A tryptophan, flanked on its helix by leucines and phenylalanines, marked the site addressed by a 66-residue minibinder on a DUF4219 domain-containing protein from Daphnia. All structures and effects on binding described here came from a predictive model, with no laboratory measurement behind them.

Target sequence: MANQMIENHLKDVNHVPKFDGTNFREWSYELRLILQQLGLLGLVEARVGHTLPDEIRDNPDDPELITNAAQIDTWILRDVTCRNYIFATLTKPMKEGLYSCDTAAAMWTKLDSQYRLRAAENLHLLWQEFYDFSHQPGMLNFIMHN

Starting binder: SNMTPEERAARLRALRILIRRNAEYIPGDPPTDPEEFAALVSGFAEFIVDKATPDEVDDIIDFLRQ

The binder's first helix met the target's W127, while its second covered the hydrophobic strip formed by L123, L126, W127, F130 and F133. Its third helix ran toward a more polar part of the target, around R25, Y115 and R116. Every substitution was made in the binder, and each variant was compared with the current lead, the best design up to that point.

## Variant 1: P27F

The binder's P27 rested against the target's W127. Replacing it with phenylalanine was predicted to be beneficial, and the variant became the current lead. F27 kept the same partner; an aromatic ring may have suited the indole better, or removing proline may have eased the helix.

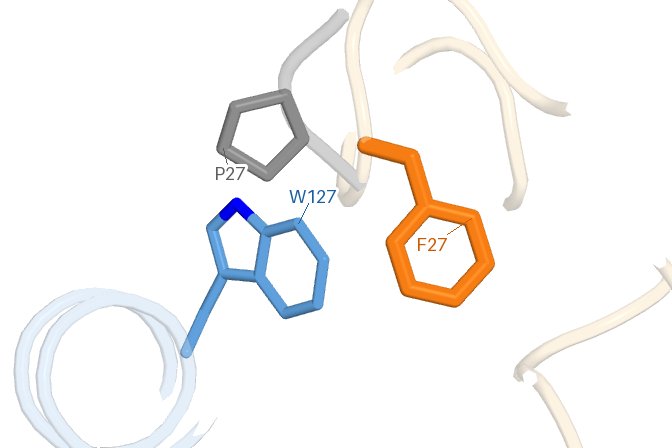
P27F beside the target's W127, with the old side chain gray, the new one orange and the target blue. Only one of the repeated predictions is pictured each time, with dashes for its possible hydrogen bonds; only those that persist from model to model count as bonds in the text.

## Variant 2: E56D and D59I

E56 grazed the target's N122, while D59 formed a salt bridge with its R25 and a hydrogen bond with Y115. The variant scored below the current lead. D56 hydrogen-bonded to N122 and I59 lay against the target's Y115 and A119, perhaps too little to repay the loss of a carboxylate near R25.

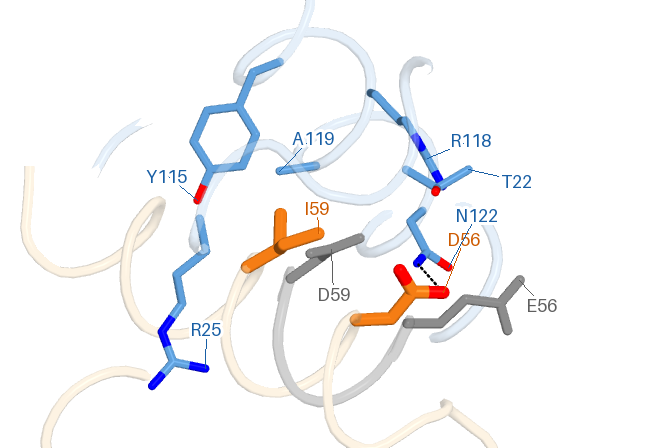
D59I and E56D with the target's R25, Y115, A119 and N122.

## Variant 3: Y25N, G43A and D59F

The binder's Y25 brushed the target's A120 and L123, G43 scarcely reached F130, and D59 engaged R25 and Y115. Together the substitutions were computed to be unfavorable. A43 settled against F130 and F59 against Y115 and A119, but N25 found no steady partner. Losing the charge at 59 was again one possible cause.

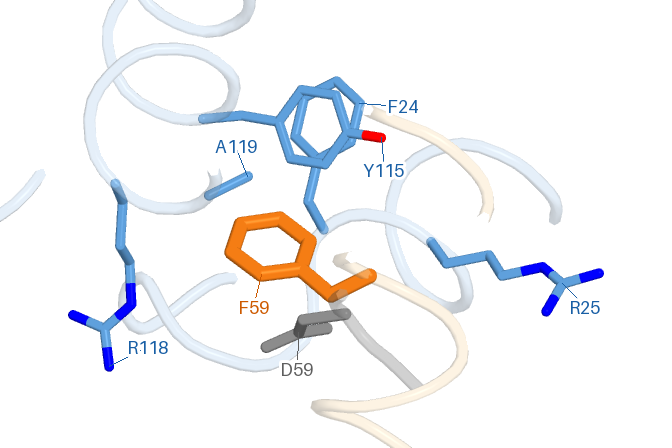
D59F among the target's R25, Y115 and A119.

## Variant 4: Q66W

The terminal Q66 lay along the target's R116. With tryptophan there, the design was less likely to bind, by the model. W66 hardly met R116, and the binder's D62 lost its hydrogen bond to the target's Y115, suggesting that the bulky ring fitted this polar edge poorly.

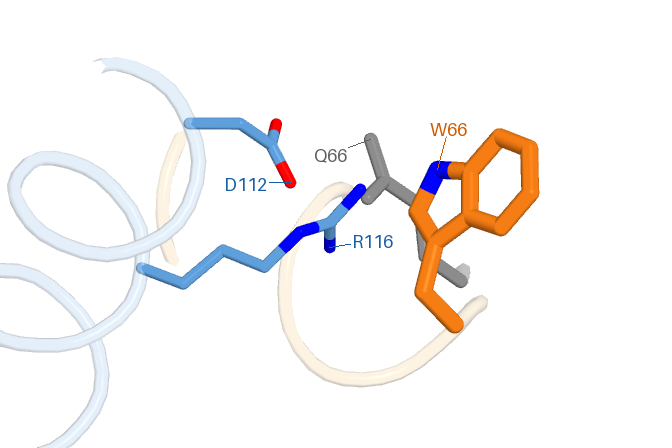
Q66W near the target's D112 and R116.

## Variant 5: Y25H, E36V and D55Q

The binder's Y25 lightly touched the target's A120 and L123, E36 contacted M144, and D55 paired with R25. The combination was predicted to be severely damaging. The model could not place the binder reliably, so no contacts were available to divide the blame.

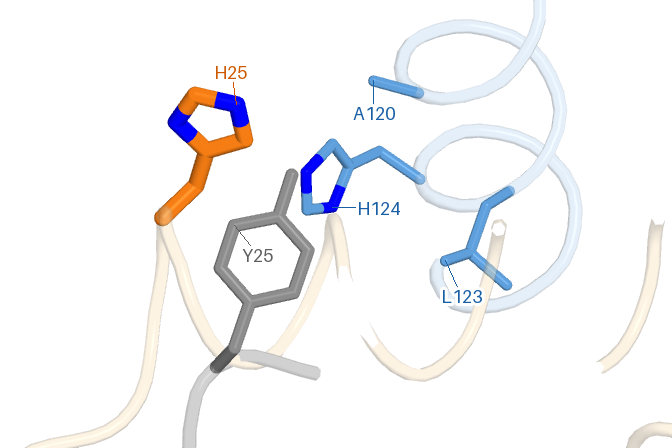
Y25H, superimposed on the earlier design's pose, near the target's A120, L123 and H124.

## Variant 6: I48A, E56D and D59H

I48 pressed on the target's L126, E56 skimmed N122, and D59 held R25 and Y115. This variant was predicted to be deleterious. A48 scarcely reached L126, D56 stayed marginal, and H59 hydrogen-bonded to the backbone of Y115 without bridging to R25. Either the shorter side chain at 48 or the missing charge could have been responsible.

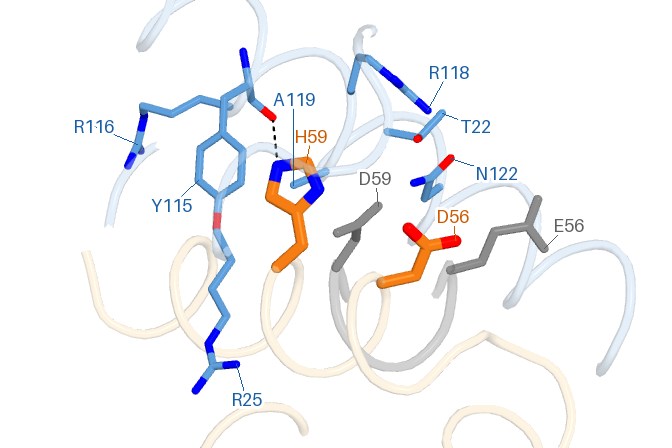
D59H and E56D with the target's R25, Y115, R118, A119 and N122.

## Variant 7: I17T and D29E

Neither I17 nor D29 had a lasting contact with the target. The pair was predicted to be neutral and was not kept. The new residues also stayed clear of the interface. D59 lost its salt bridge to the target's R25, a hint that this pairing was not indispensable.

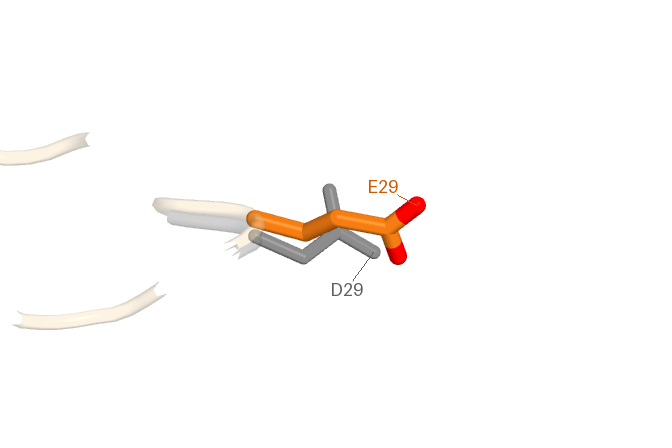
D29E, with no target residue near enough to be drawn.

## Variant 8: F27L

F27 leaned on the target's W127. Leucine was predicted to be tolerated, scoring about level with the current lead, which retained phenylalanine. L27 also met W127, so a sizeable hydrophobic side chain apparently sufficed without being aromatic.

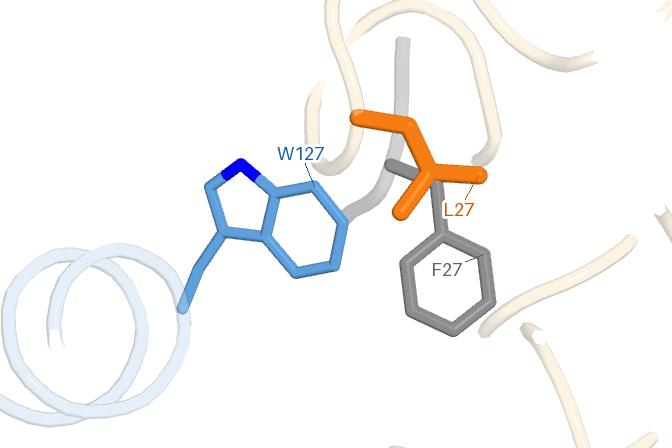
F27L beside the target's W127.

## Variant 9: E35P and F63V

E35 grazed the target's M144, and F63 spread over its R116, A119, A120 and L123. The variant scored above the current lead and replaced it. P35 made no steady contact, while V63 sat against Y115, R116 and A119. A compact side chain may have fitted this helical face better, although the proline could also have contributed.

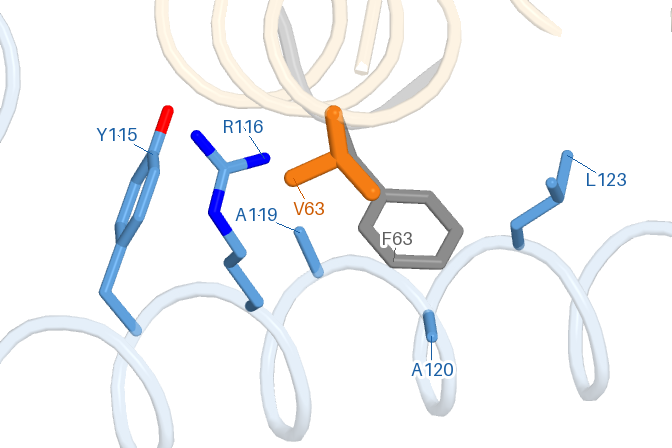
F63V against the target's Y115, R116, A119, A120 and L123.

## Variant 10: D59K

D59 still paired with the target's R25 and rested on Y115. Reversing its charge was computed to be strongly unfavorable. K59 hydrogen-bonded to the backbone of the target's T22, but the bridges from binder positions 55 and 59 to R25 vanished, although D58 formed one. A positive charge probably disturbed the acidic cluster around that arginine.

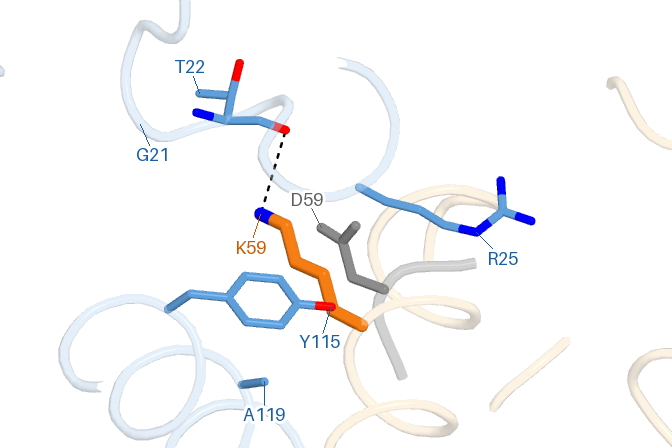
D59K near the target's T22, R25 and Y115.

## Variant 11: F47W, I48M and Q66R

F47 covered the target's L126, E129 and F130, I48 touched L126, and Q66 by now only brushed R116. The three substitutions were predicted to be advantageous and were carried forward.

W47 extended to the target's F133 and hydrogen-bonded to the backbone of L126, which an indole can do and a phenyl ring cannot. The flexible M48 spanned L123 and L126. R66 formed a salt bridge with the target's D112, despite lying near the positive R116. Each was a plausible contributor, but none was tested alone.

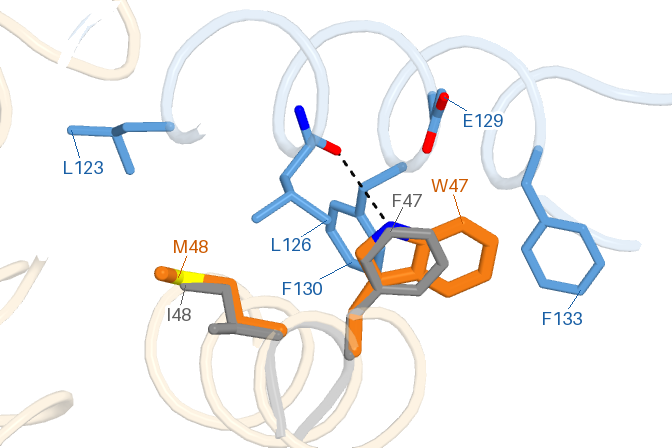
F47W and I48M with the target's L123, L126, E129, F130 and F133.

## Variant 12: F27V, D58Q and V63F

F27 adjoined the target's W127, D58 just reached R25, and V63 contacted Y115, R116 and A119. The variant scored far below the current lead. V27 still met W127, Q58 rested on R25, and F63 regained A120 and L123. However, the binder's W47 and A52 lost their packing against L126, and M48 left L123, suggesting a shift along the hydrophobic strip.

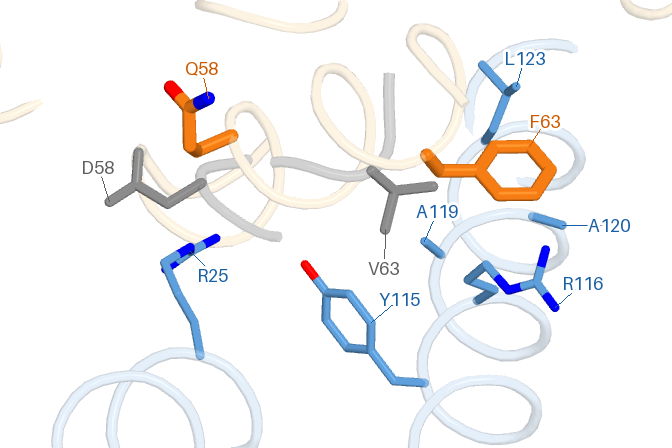
V63F and D58Q with the target's R25, Y115, R116, A119, A120 and L123.

## Variant 13: V63F and R66Q

V63 nestled by the target's Y115, R116 and A119, and R66 paired with D112. Restoring both starting residues made the design less likely to bind, by the model. Q66 traded the salt bridge for a hydrogen bond to R116. F63 reached A120 and L123, and W47 again lost its packing on L126, so the two large rings may have been hard to seat together.

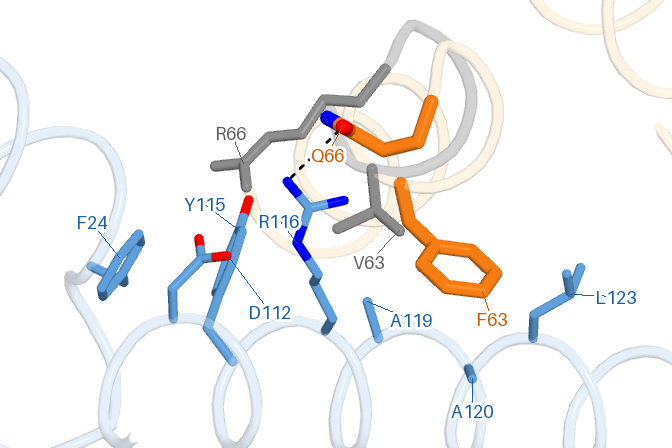
V63F and R66Q with the target's D112, R116, A119, A120 and L123.

## Variant 14: F27L and D62S

F27 touched the target's W127, while D62 lay against R25 and hydrogen-bonded to Y115. The pair was predicted to be deleterious. L27 kept W127 and S62 kept R25, but the bond from position 62 to Y115 disappeared. Because F27L had been tolerated in an earlier lead, D62S was the likelier cause.

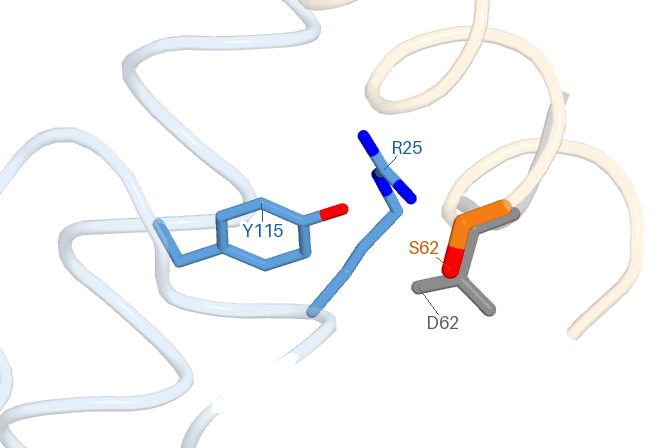
D62S beside the target's R25 and Y115.

## Variant 15: D62E, L64E and R66M

D62 engaged the target's R25 and Y115, L64 abutted L123, and R66 bridged to D112. By the model, this variant was much less likely to bind, and no dependable arrangement emerged. A carboxylate facing L123 and the loss of a partner for D112 were both reasonable suspects.

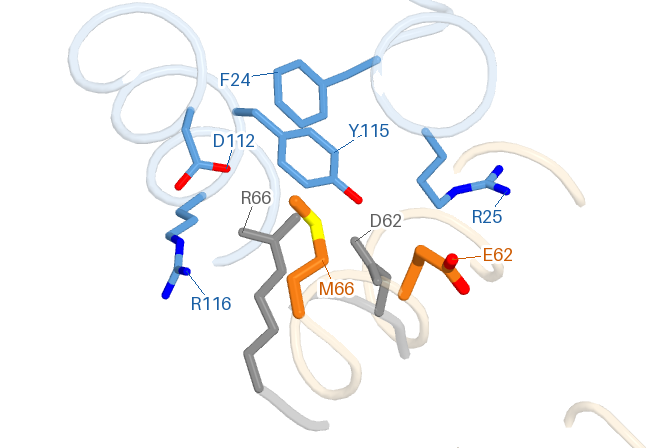
R66M and D62E, superimposed on the earlier design's pose, near the target's R25, D112, Y115 and R116.

## Variant 16: I60M

I60 sat among the target's A119, N122 and L123. Methionine was predicted to be highly damaging. M60 left A119 and reached the target's L126, from which the binder's M48 and A52 withdrew. The longer, unbranched chain appeared to intrude on its neighbours, implying that shape mattered here as well as hydrophobicity.

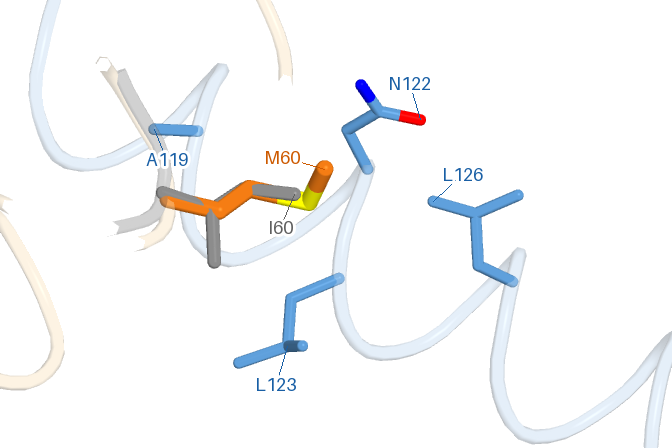
I60M among the target's A119, N122, L123 and L126.

## Variant 17: I26R and I60L

The binder's I26 contacted the target's L123 and W127, with a backbone hydrogen bond to the latter, and I60 met A119, N122 and L123. The substitutions were computed to be very unfavorable, leaving the binder's placement uncertain. A charge beside the hydrophobic strip, altered branching at 60, or both may have been responsible.

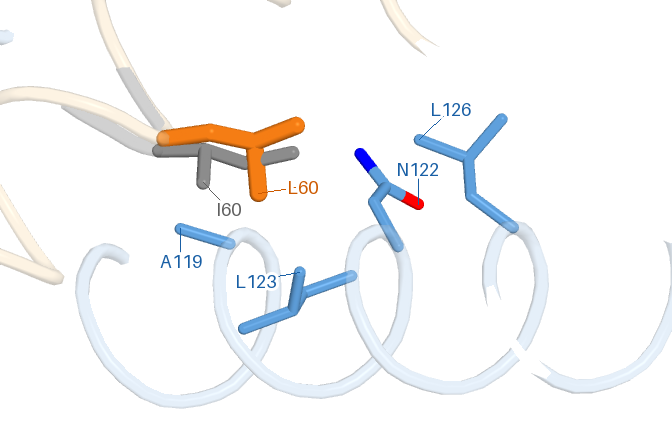
I60L, superimposed on the earlier design's pose, among the target's A119, N122, L123 and L126.

## The design and its site

The best design overall was variant 11, which carried P27F, E35P, F47W, I48M, F63V and Q66R. It scored far above the starting binder, and its interface was predicted with confidence.

Final binder: SNMTPEERAARLRALRILIRRNAEYIFGDPPTDPPEFAALVSGFAEWMVDKATPDEVDDIIDVLRR

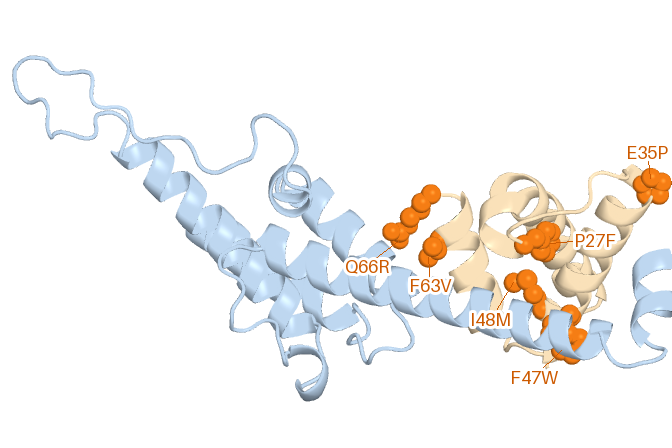
The whole final complex, with the target pale blue, the binder pale orange and side chains that differ from the start as orange spheres.

The predictions favored a closely fitted hydrophobic cover for the target's helix from A119 to F133. In the binder, I26, L40 and phenylalanine or leucine at 27 surrounded the target's W127, while F44, W47, M48 and L64 lined the adjoining leucines and phenylalanines. Position 60 did best with isoleucine, and designs with valine at 63 outscored those with phenylalanine, though always alongside other substitutions.

At the polar end, the predictions favored complementary charges: the binder's D55, D59 and D62 around the target's R25 and Y115, and R66 opposite D112. They argued against lysine at 59, methionine at 60 and tryptophan at 66, each tested alone. With less certainty, they also disfavored removing the acidic side chains near the target's R25 or putting charges at the binder's hydrophobic positions 26 and 64.